The target was a YdhG-like domain-containing protein from the Terrabacteria group.

Target sequence: MSEILKPYQTVDEYMQQLPEDTLVFMLTVRETLQKTLPQAKEKISWSMPTFWDKKNIIHFAAHKNHMGLYPGVDAIIHFAYRLKGYKTSKGAIQFKYNEKIPLDLIADIAKWCYETGNHP

Starting nanobody, numbered sequentially along the chain: QVQLVESGGGLVQAGDSLTLSCAASGRTLILALLGWFRQHPGKEREFVASIARFLGTTYYADSVKGRFTISRDDVKNMVYLQMNSLKPEDTAVYYCAAGTGLTNIRSPESYAYWGQGTQVTVSS

Modelled complex:
Amino acid sequence: MSEILKPYQTVDEYMQQLPEDTLVFMLTVRETLQKTLPQAKEKISWSMPTFWDKKNIIHFAAHKNHMGLYPGVDAIIHFAYRLKGYKTSKGAIQFKYNEKIPLDLIADIAKWCYETGNHP
Amino acid sequence: QVQLVESGGGLVQAGDSLTLSCAASGRTLILALLGWFRQHPGKEREFVASIARFLGTTYYADSVKGRFTISRDDVKNMVYLQMNSLKPEDTAVYYCAAGTGLTNIRSPESYAYWGQGTQVTVSS
Repeated sequence: MSEILKPYQTVDEYMQQLPEDTLVFMLTVRETLQKTLPQAKEKISWSMPTFWDKKNIIHFAAHKNHMGLYPGVDAIIHFAYRLKGYKTSKGAIQFKYNEKIPLDLIADIAKWCYETGNHP
Repeated sequence: QVQLVESGGGLVQAGDSLTLSCAASGRTLILALLGWFRQHPGKEREFVASIARFLGTTYYADSVKGRFTISRDDVKNMVYLQMNSLKPEDTAVYYCAAGTGLTNIRSPESYAYWGQGTQVTVSS
């Protein structure tokens, strides 16, 4: 799932352990999600950075060569057309660090999860 | 491993404008949030403005909204505070601050790195 990290209890602690190039990608996504979900709190859930408001909304985590976004199966089905060209699995989407970050897509997925109550 | 150096403070008259600058050096890539606090004599530091690094989202204290503008230049590693329509109540030491997270952006405890401060004095 994520890379092997030292123990962390907060999203800040998680991010501070990441390599620099991975960190830029992850912080950009984190900032986008915070702006999209201003009422949500950040927490660690399932060992991943998570946006939460009464329930988990969406998770995201760093892997060696990509970020994993975890909006849940229903979100992946709903956004299937826009997810052409991305690797997906059950409940997860891969975004490679060496490609442009599709920030609008990530924001739309997160907003949809929040507004519809479809969660991972 | 991060140093912050403020400049641009001074003595001005009410209604004047002033631009504060903050130069960041060292391991600046880990900084997610850059901002300004101010400290009135005998008071605790209070939030003025901050800017998130990657999307450039800005946050302001109510007392400065519409008068102050925060901006940044990532090429030069600079953060600026443009202060317009200055009032005597704006007199304070202004501190540049930086944090690695986006939580509790208005709280000084969320900022790990601080400059030494620059005095702004606004006379009547």

All structures and binding calls here were predicted, not measured.

A32I with A52S — predicted call: better. In CDR1, Ala32 had made no steady contact, whereas the larger Ile32 lay against the target's helical Leu27, Arg30 and Glu31. In CDR2, Ser52 turned a simple contact with target Glu31 into a hydrogen bond. Binder Thr100 also reached target Asp12. Either substitution could have helped, and the pair became the baseline.

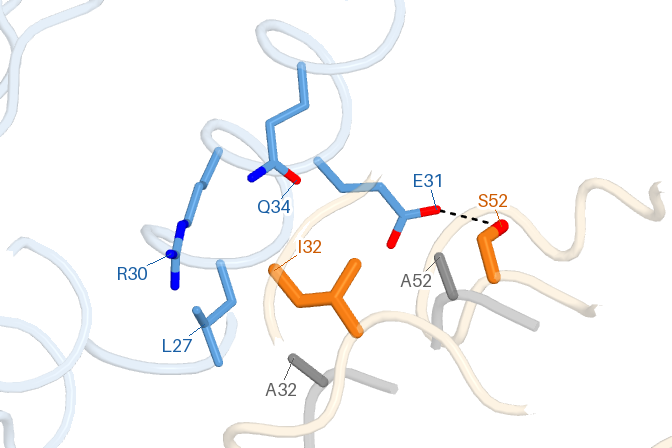
A32I and A52S beside target Leu27, Arg30, Glu31 and Gln34, with old side chains gray, new ones orange and target residues blue. Only one of the repeated predictions is pictured each time, with dashes for its possible hydrogen bonds; the text goes by what most predictions agree on, which may be fewer bonds.

Following R53K and G101Y, the modelled complex was about equally stable. Lys53, like the arginine, only grazed target Glu31. In CDR3, Tyr101 reached target Glu42, but binder Leu102 left Glu31, and binder Thr100 moved its backbone hydrogen bond from target Arg30 to Gln34. Gains and losses may have cancelled, and the baseline stood.

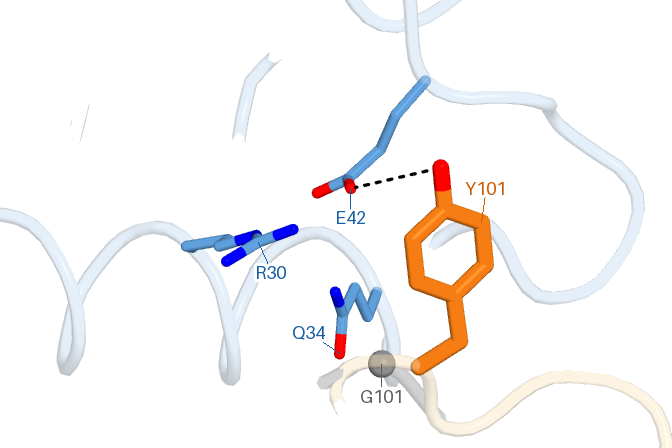
G101Y with target Arg30, Gln34 and Glu42.

The predicted effect of L55N and T57E on binding was strongly negative, and the mutant could not be placed reliably. In CDR2, Leu55 had rested against target Glu31 and hydrogen-bonded to it through the backbone, while Thr57 had bonded to target Lys35. Losing leucine's nonpolar surface, or adding an acid near Glu31, may have been responsible.

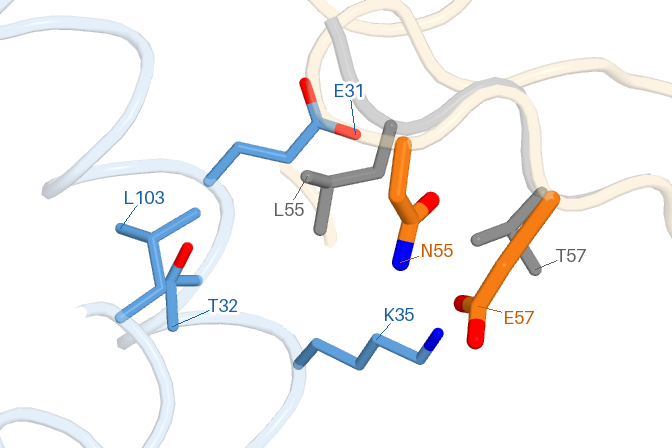
L55N and T57E overlaid on the baseline pose, with target Glu31, Thr32, Lys35 and Leu103.

T103R — predicted call: far better. Thr103 in CDR3 had only brushed target Ala40, while the longer arginine lay along Lys41 in the adjoining strand. Binder Leu102 traded target Glu31 for Lys35, and the Thr100 backbone switched from target Arg30 to Gln34. Similar shifts had brought no gain with R53K and G101Y, so arginine's reach probably mattered. This mutant became the baseline.

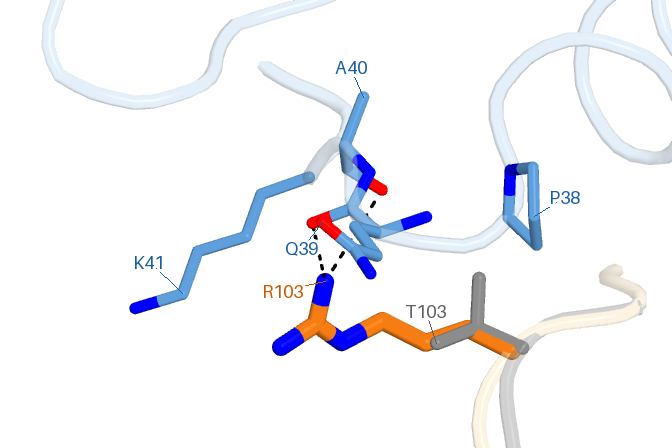
T103R with target Pro38, Gln39, Ala40 and Lys41.

Following I32A and S52D, the complex was predicted to be much less stable, with no dependable binding arrangement. The pair removed the isoleucine that had covered target Arg30 and Glu31, and replaced a hydrogen-bond donor to Glu31 with a like charge. Both lost packing and repulsion were plausible causes.

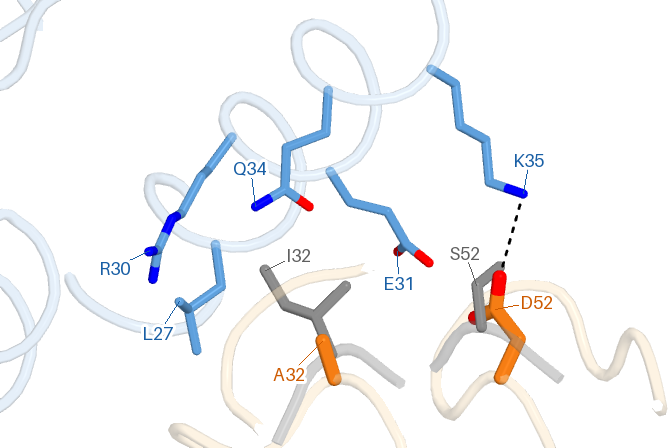
S52D and I32A with target Leu27, Arg30, Glu31, Gln34 and Lys35.

The computed effect of I32Q on binding was strongly negative. Gln32 touched target Leu27 and hydrogen-bonded to Arg30 and Gln34, but gave up isoleucine's packing against Arg30 and Glu31. Binder Ile30 also lost target Gln16, and Thr100 lost its Asp12 packing and Gln34 bond. New polar contacts apparently could not replace a snug nonpolar fit.

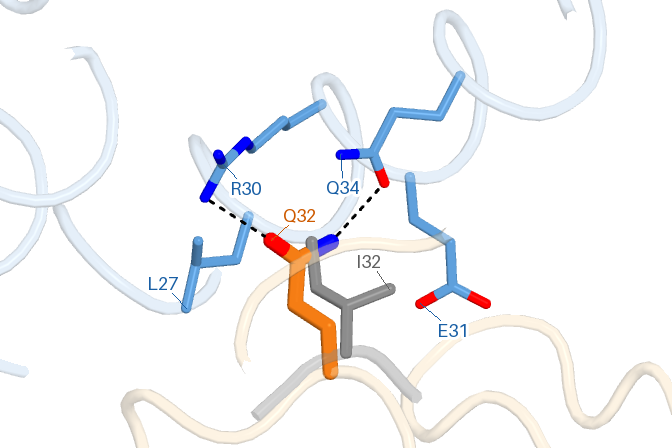
I32Q with target Leu27, Arg30, Glu31 and Gln34.

T100N — predicted call: far worse. Asn100 preserved threonine's contact and hydrogen bond with target Asp12, but the backbone bond to target Gln34 disappeared. Threonine's branched side chain may have held CDR3 in shape, though the contact change was small for so large a drop.

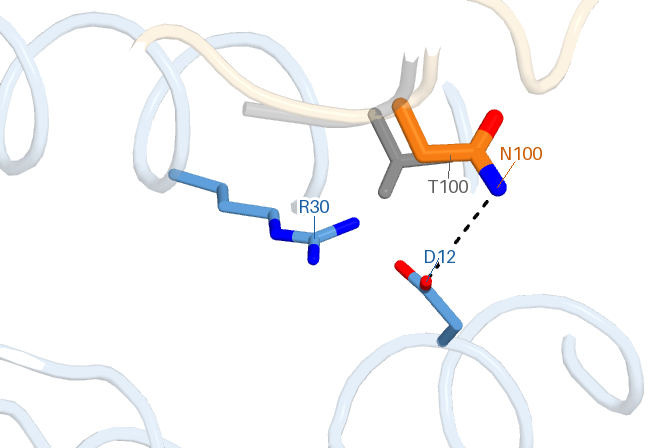
T100N with target Asp12 and Arg30.

Following I32A alone, the modelled complex was much less stable. Alanine merely skimmed target Glu31 and Gln34, where isoleucine had sat firmly against Arg30 and Glu31. This isolated the value of Ile32, which probably came from covering the nonpolar stems of those charged side chains.

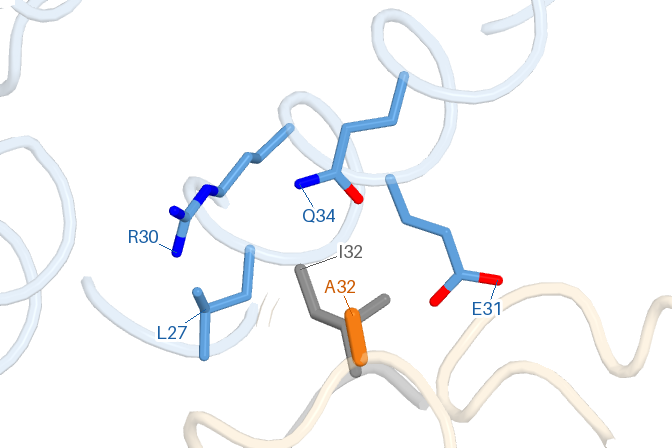
I32A with target Leu27, Arg30, Glu31 and Gln34.

The predicted effect of L29H and I32F on binding was strongly negative, leaving no trustworthy model of the complex. Leu29 in CDR1 had contacted target Leu23 and Val24. Histidine may have suited that patch poorly, or phenylalanine may have been too bulky for isoleucine's place against target Arg30 and Glu31.

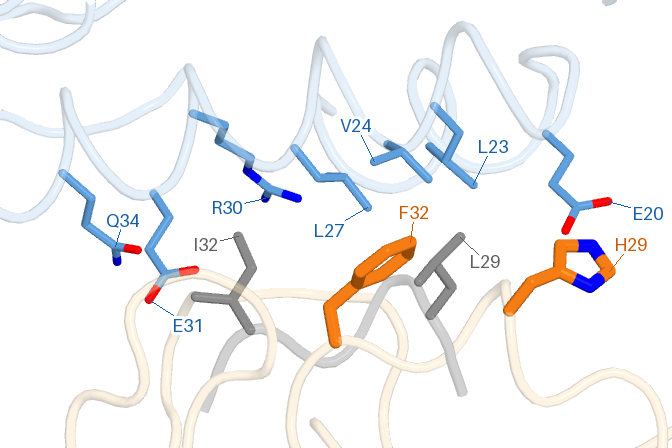
I32F and L29H with target Glu20, Leu23, Val24, Leu27, Arg30, Glu31 and Gln34.

I30L with L102Y — predicted call: far worse. Leu30 kept isoleucine's contact with target Gln16 and added Met15 and Leu27. Tyr102 stayed against target Gln34 and Lys35 and hydrogen-bonded to Glu31, but lost leucine's backbone bond to Gln34. Binder Leu29 slid from target Val24 to Glu20. The added contacts did not compensate, and neither substitution could be singled out.

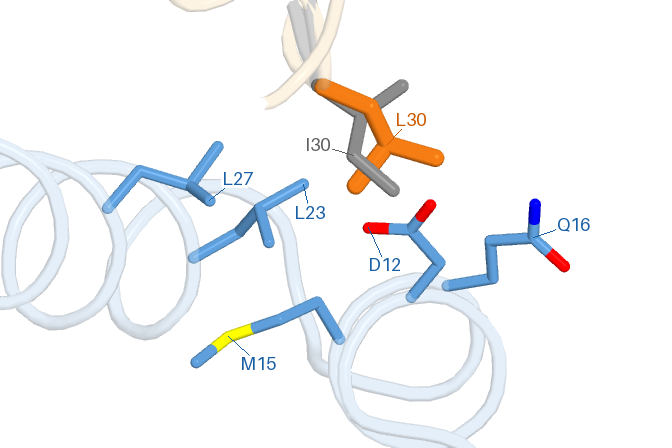
I30L with target Asp12, Met15, Gln16, Leu23 and Leu27.

Following T57I, the complex was predicted to be about equally stable. Threonine's hydrogen bond to target Lys35 gave way to nonpolar contact with the same residue. Lysine offers both a charged tip and a hydrocarbon stem, which may explain why either served. The baseline kept Thr57.

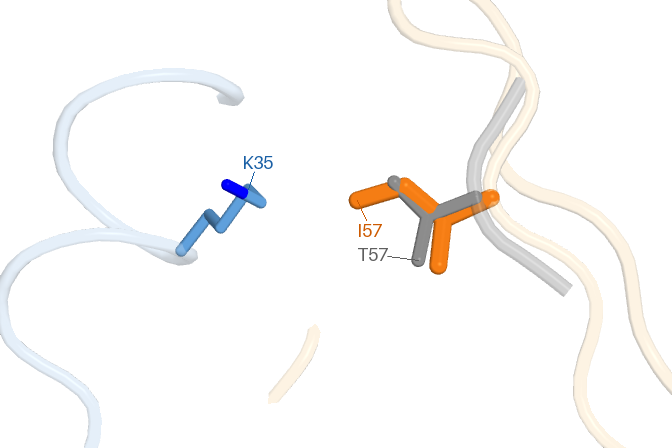
T57I with target Lys35.

The computed effect of S52N and T57A on binding was strongly negative, and no convincing pose emerged. Asparagine may have been too large for serine's place against target Glu31, while alanine offered target Lys35 neither a hydroxyl nor much surface. Their contributions could not be separated.

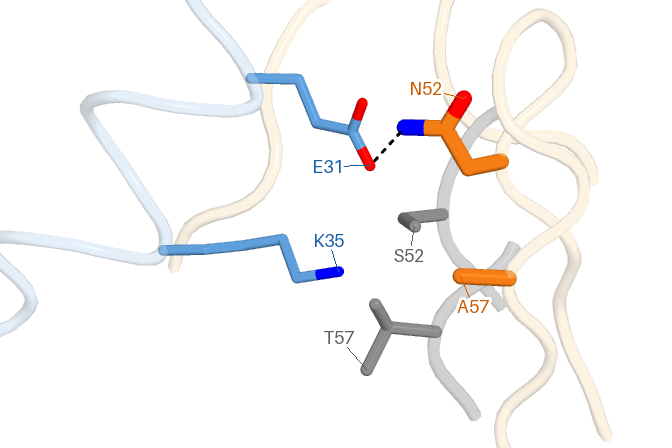
S52N and T57A with target Glu31 and Lys35.

G101S with S107L — predicted call: essentially no difference. Ser101 lightly touched target Gln34, as glycine had, and also Glu42. Position 107 in CDR3 made no lasting contact as either residue. Binder Leu29 left target Leu23 and Val24 for Glu20, suggesting that its nonpolar contacts were dispensable. Neither substitution was kept.

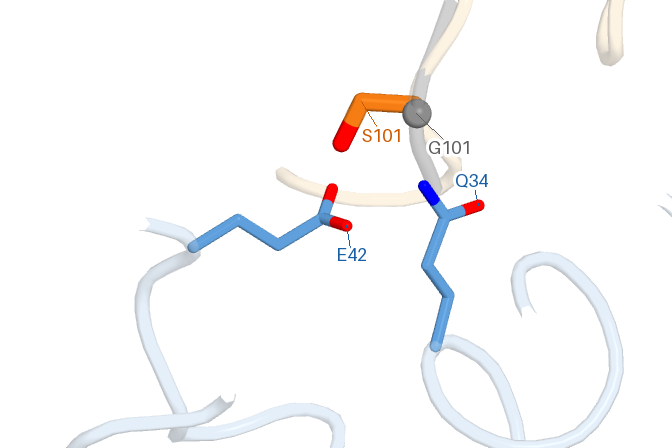
G101S with target Gln34 and Glu42.

Following L55Y and T100Q, the modelled complex was much less stable. Tyr55 retained leucine's contacts, reached target Lys35 and hydrogen-bonded to target Thr32. Gln100 exchanged threonine's bonds to target Asp12 and Gln34 for bonds to Gln16 and Arg30. Binder Ile32 meanwhile slipped from target Arg30 and Glu31 to Leu27, so the larger side chains may have displaced the core of the interface.

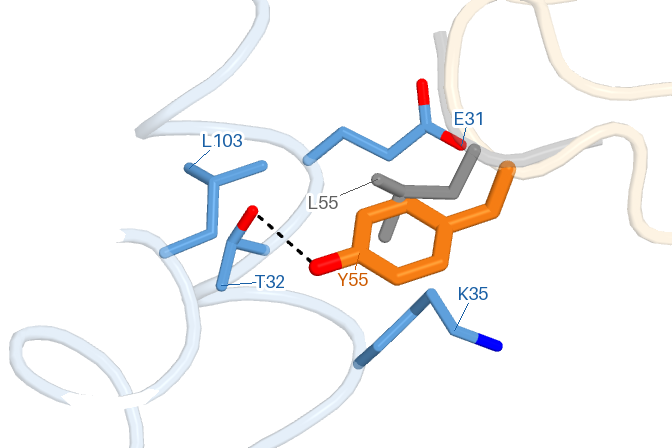
L55Y with target Glu31, Thr32, Lys35 and Leu103.

The predicted effect of I32A and R103P on binding was strongly negative, and the nanobody's placement became uncertain. The mutant lacked both the isoleucine against target Arg30 and Glu31 and the arginine against target Lys41. Since I32A had been very costly alone, proline's share remained unknown.

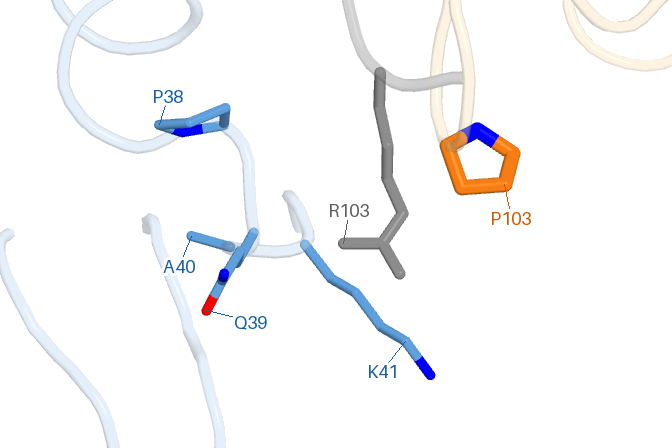
R103P overlaid on the baseline pose, with target Pro38, Gln39, Ala40 and Lys41.

L29N with G101S — predicted call: better. Asn29 kept leucine's contact with target Leu23 but lost Val24, and Ser101 again only grazed target Gln34 and Glu42. These contacts did not explain the gain. G101S had been neutral alongside S107L, which hinted at a role for Asn29 without isolating it. Both substitutions entered the baseline.

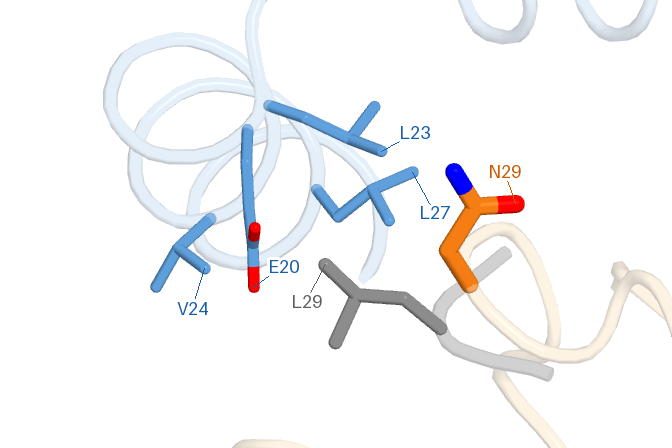
L29N with target Glu20, Leu23, Val24 and Leu27.

Following L55F and T57P, the complex was predicted to be much less stable. Phe55 stayed on target Glu31 but exchanged Thr32 for Thr28, Lys35 and Leu103, while Pro57 lost threonine's bond to Lys35. Binder Ser52 no longer packed against Glu31, and binder Arg53 lost its backbone bond there. Either the ring's bulk or proline's rigidity could have distorted CDR2.

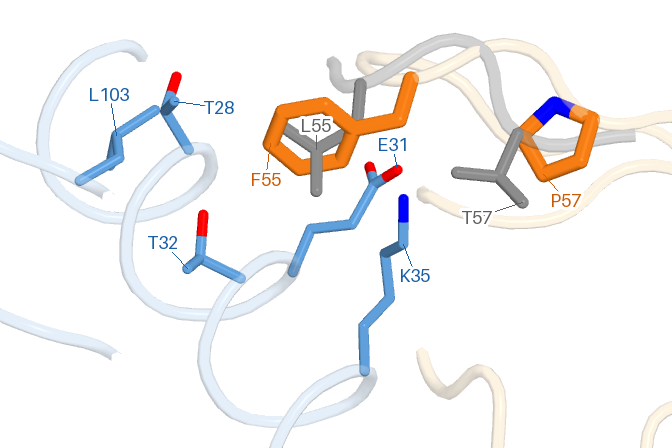
L55F and T57P with target Thr28, Glu31, Thr32, Lys35 and Leu103.

The computed effect of I30L and F54L on binding was strongly negative. Leu30 kept target Met15, Gln16 and Leu23 but lost Asp12. Leu54 held target Leu27, Thr28 and the backbone bond to Glu31, yet lacked phenylalanine's packing against Glu31, and binder Arg53 again lost its bond there. Shape, beyond hydrophobicity, seemed to matter at one or both positions.

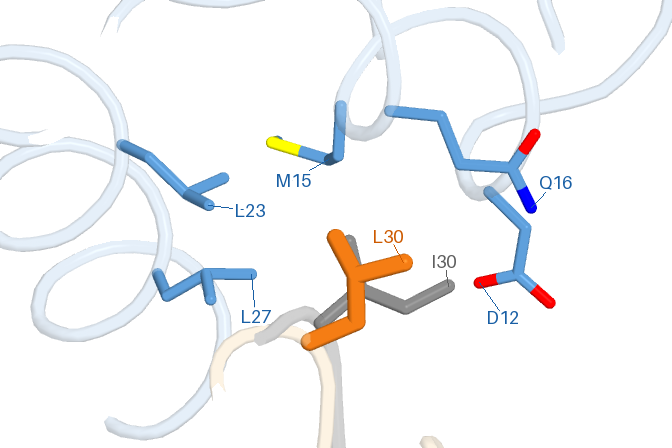
I30L with target Asp12, Met15, Gln16, Leu23 and Leu27.

The best design overall carried L29N, A32I, A52S, G101S and T103R. It was predicted to bind far better than the starting nanobody, with a confidently modelled interface.

Final sequence: QVQLVESGGGLVQAGDSLTLSCAASGRTNILILLGWFRQHPGKEREFVASISRFLGTTYYADSVKGRFTISRDDVKNMVYLQMNSLKPEDTAVYYCAAGTSLRNIRSPESYAYWGQGTQVTVSS

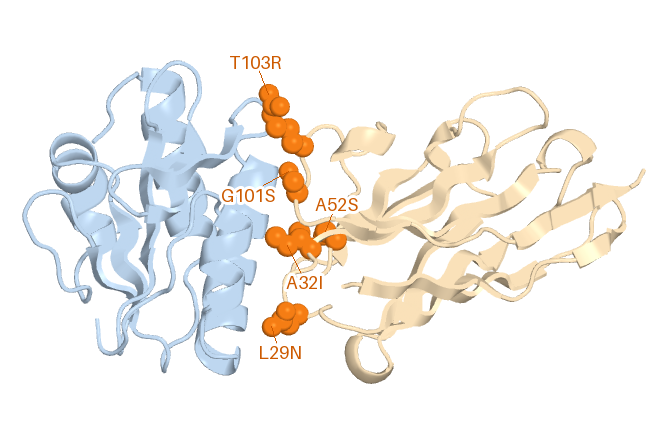
The final complex, with the target pale blue, the binder pale orange and side chains that differ from the start as orange spheres.

The predictions favored a close fit around the target's Glu31. Binder Ile32 covered it along with Leu27 and Arg30, the small Ser52 donated a hydrogen bond, and the backbones of Arg53, Phe54 and Leu55 added others. Phe54 and Leu55 also supplied nonpolar cover across target Leu27, Thr28 and Thr32, while binder Ile30 met Asp12, Met15, Gln16 and Leu23. In CDR3, the models favored Thr100 bridging target Asp12 and Gln34, Leu102 against Gln34 and Lys35, and a long Arg103 reaching Lys41 and bonding to the Ala40 backbone. Binder positions 29, 101 and 107 appeared more forgiving, and position 57 accepted threonine or isoleucine beside target Lys35.

The clearest changes to avoid were alanine or glutamine at binder position 32 and asparagine at 100. Seen only in pairs, and so less certainly disfavored, were larger polar residues at 52, rings at 32, 55 or 102, leucine at 30 or 54, and proline at 57 or 103. Extra contacts did not improve predicted binding when they came at the expense of the fit around target Glu31 and Gln34.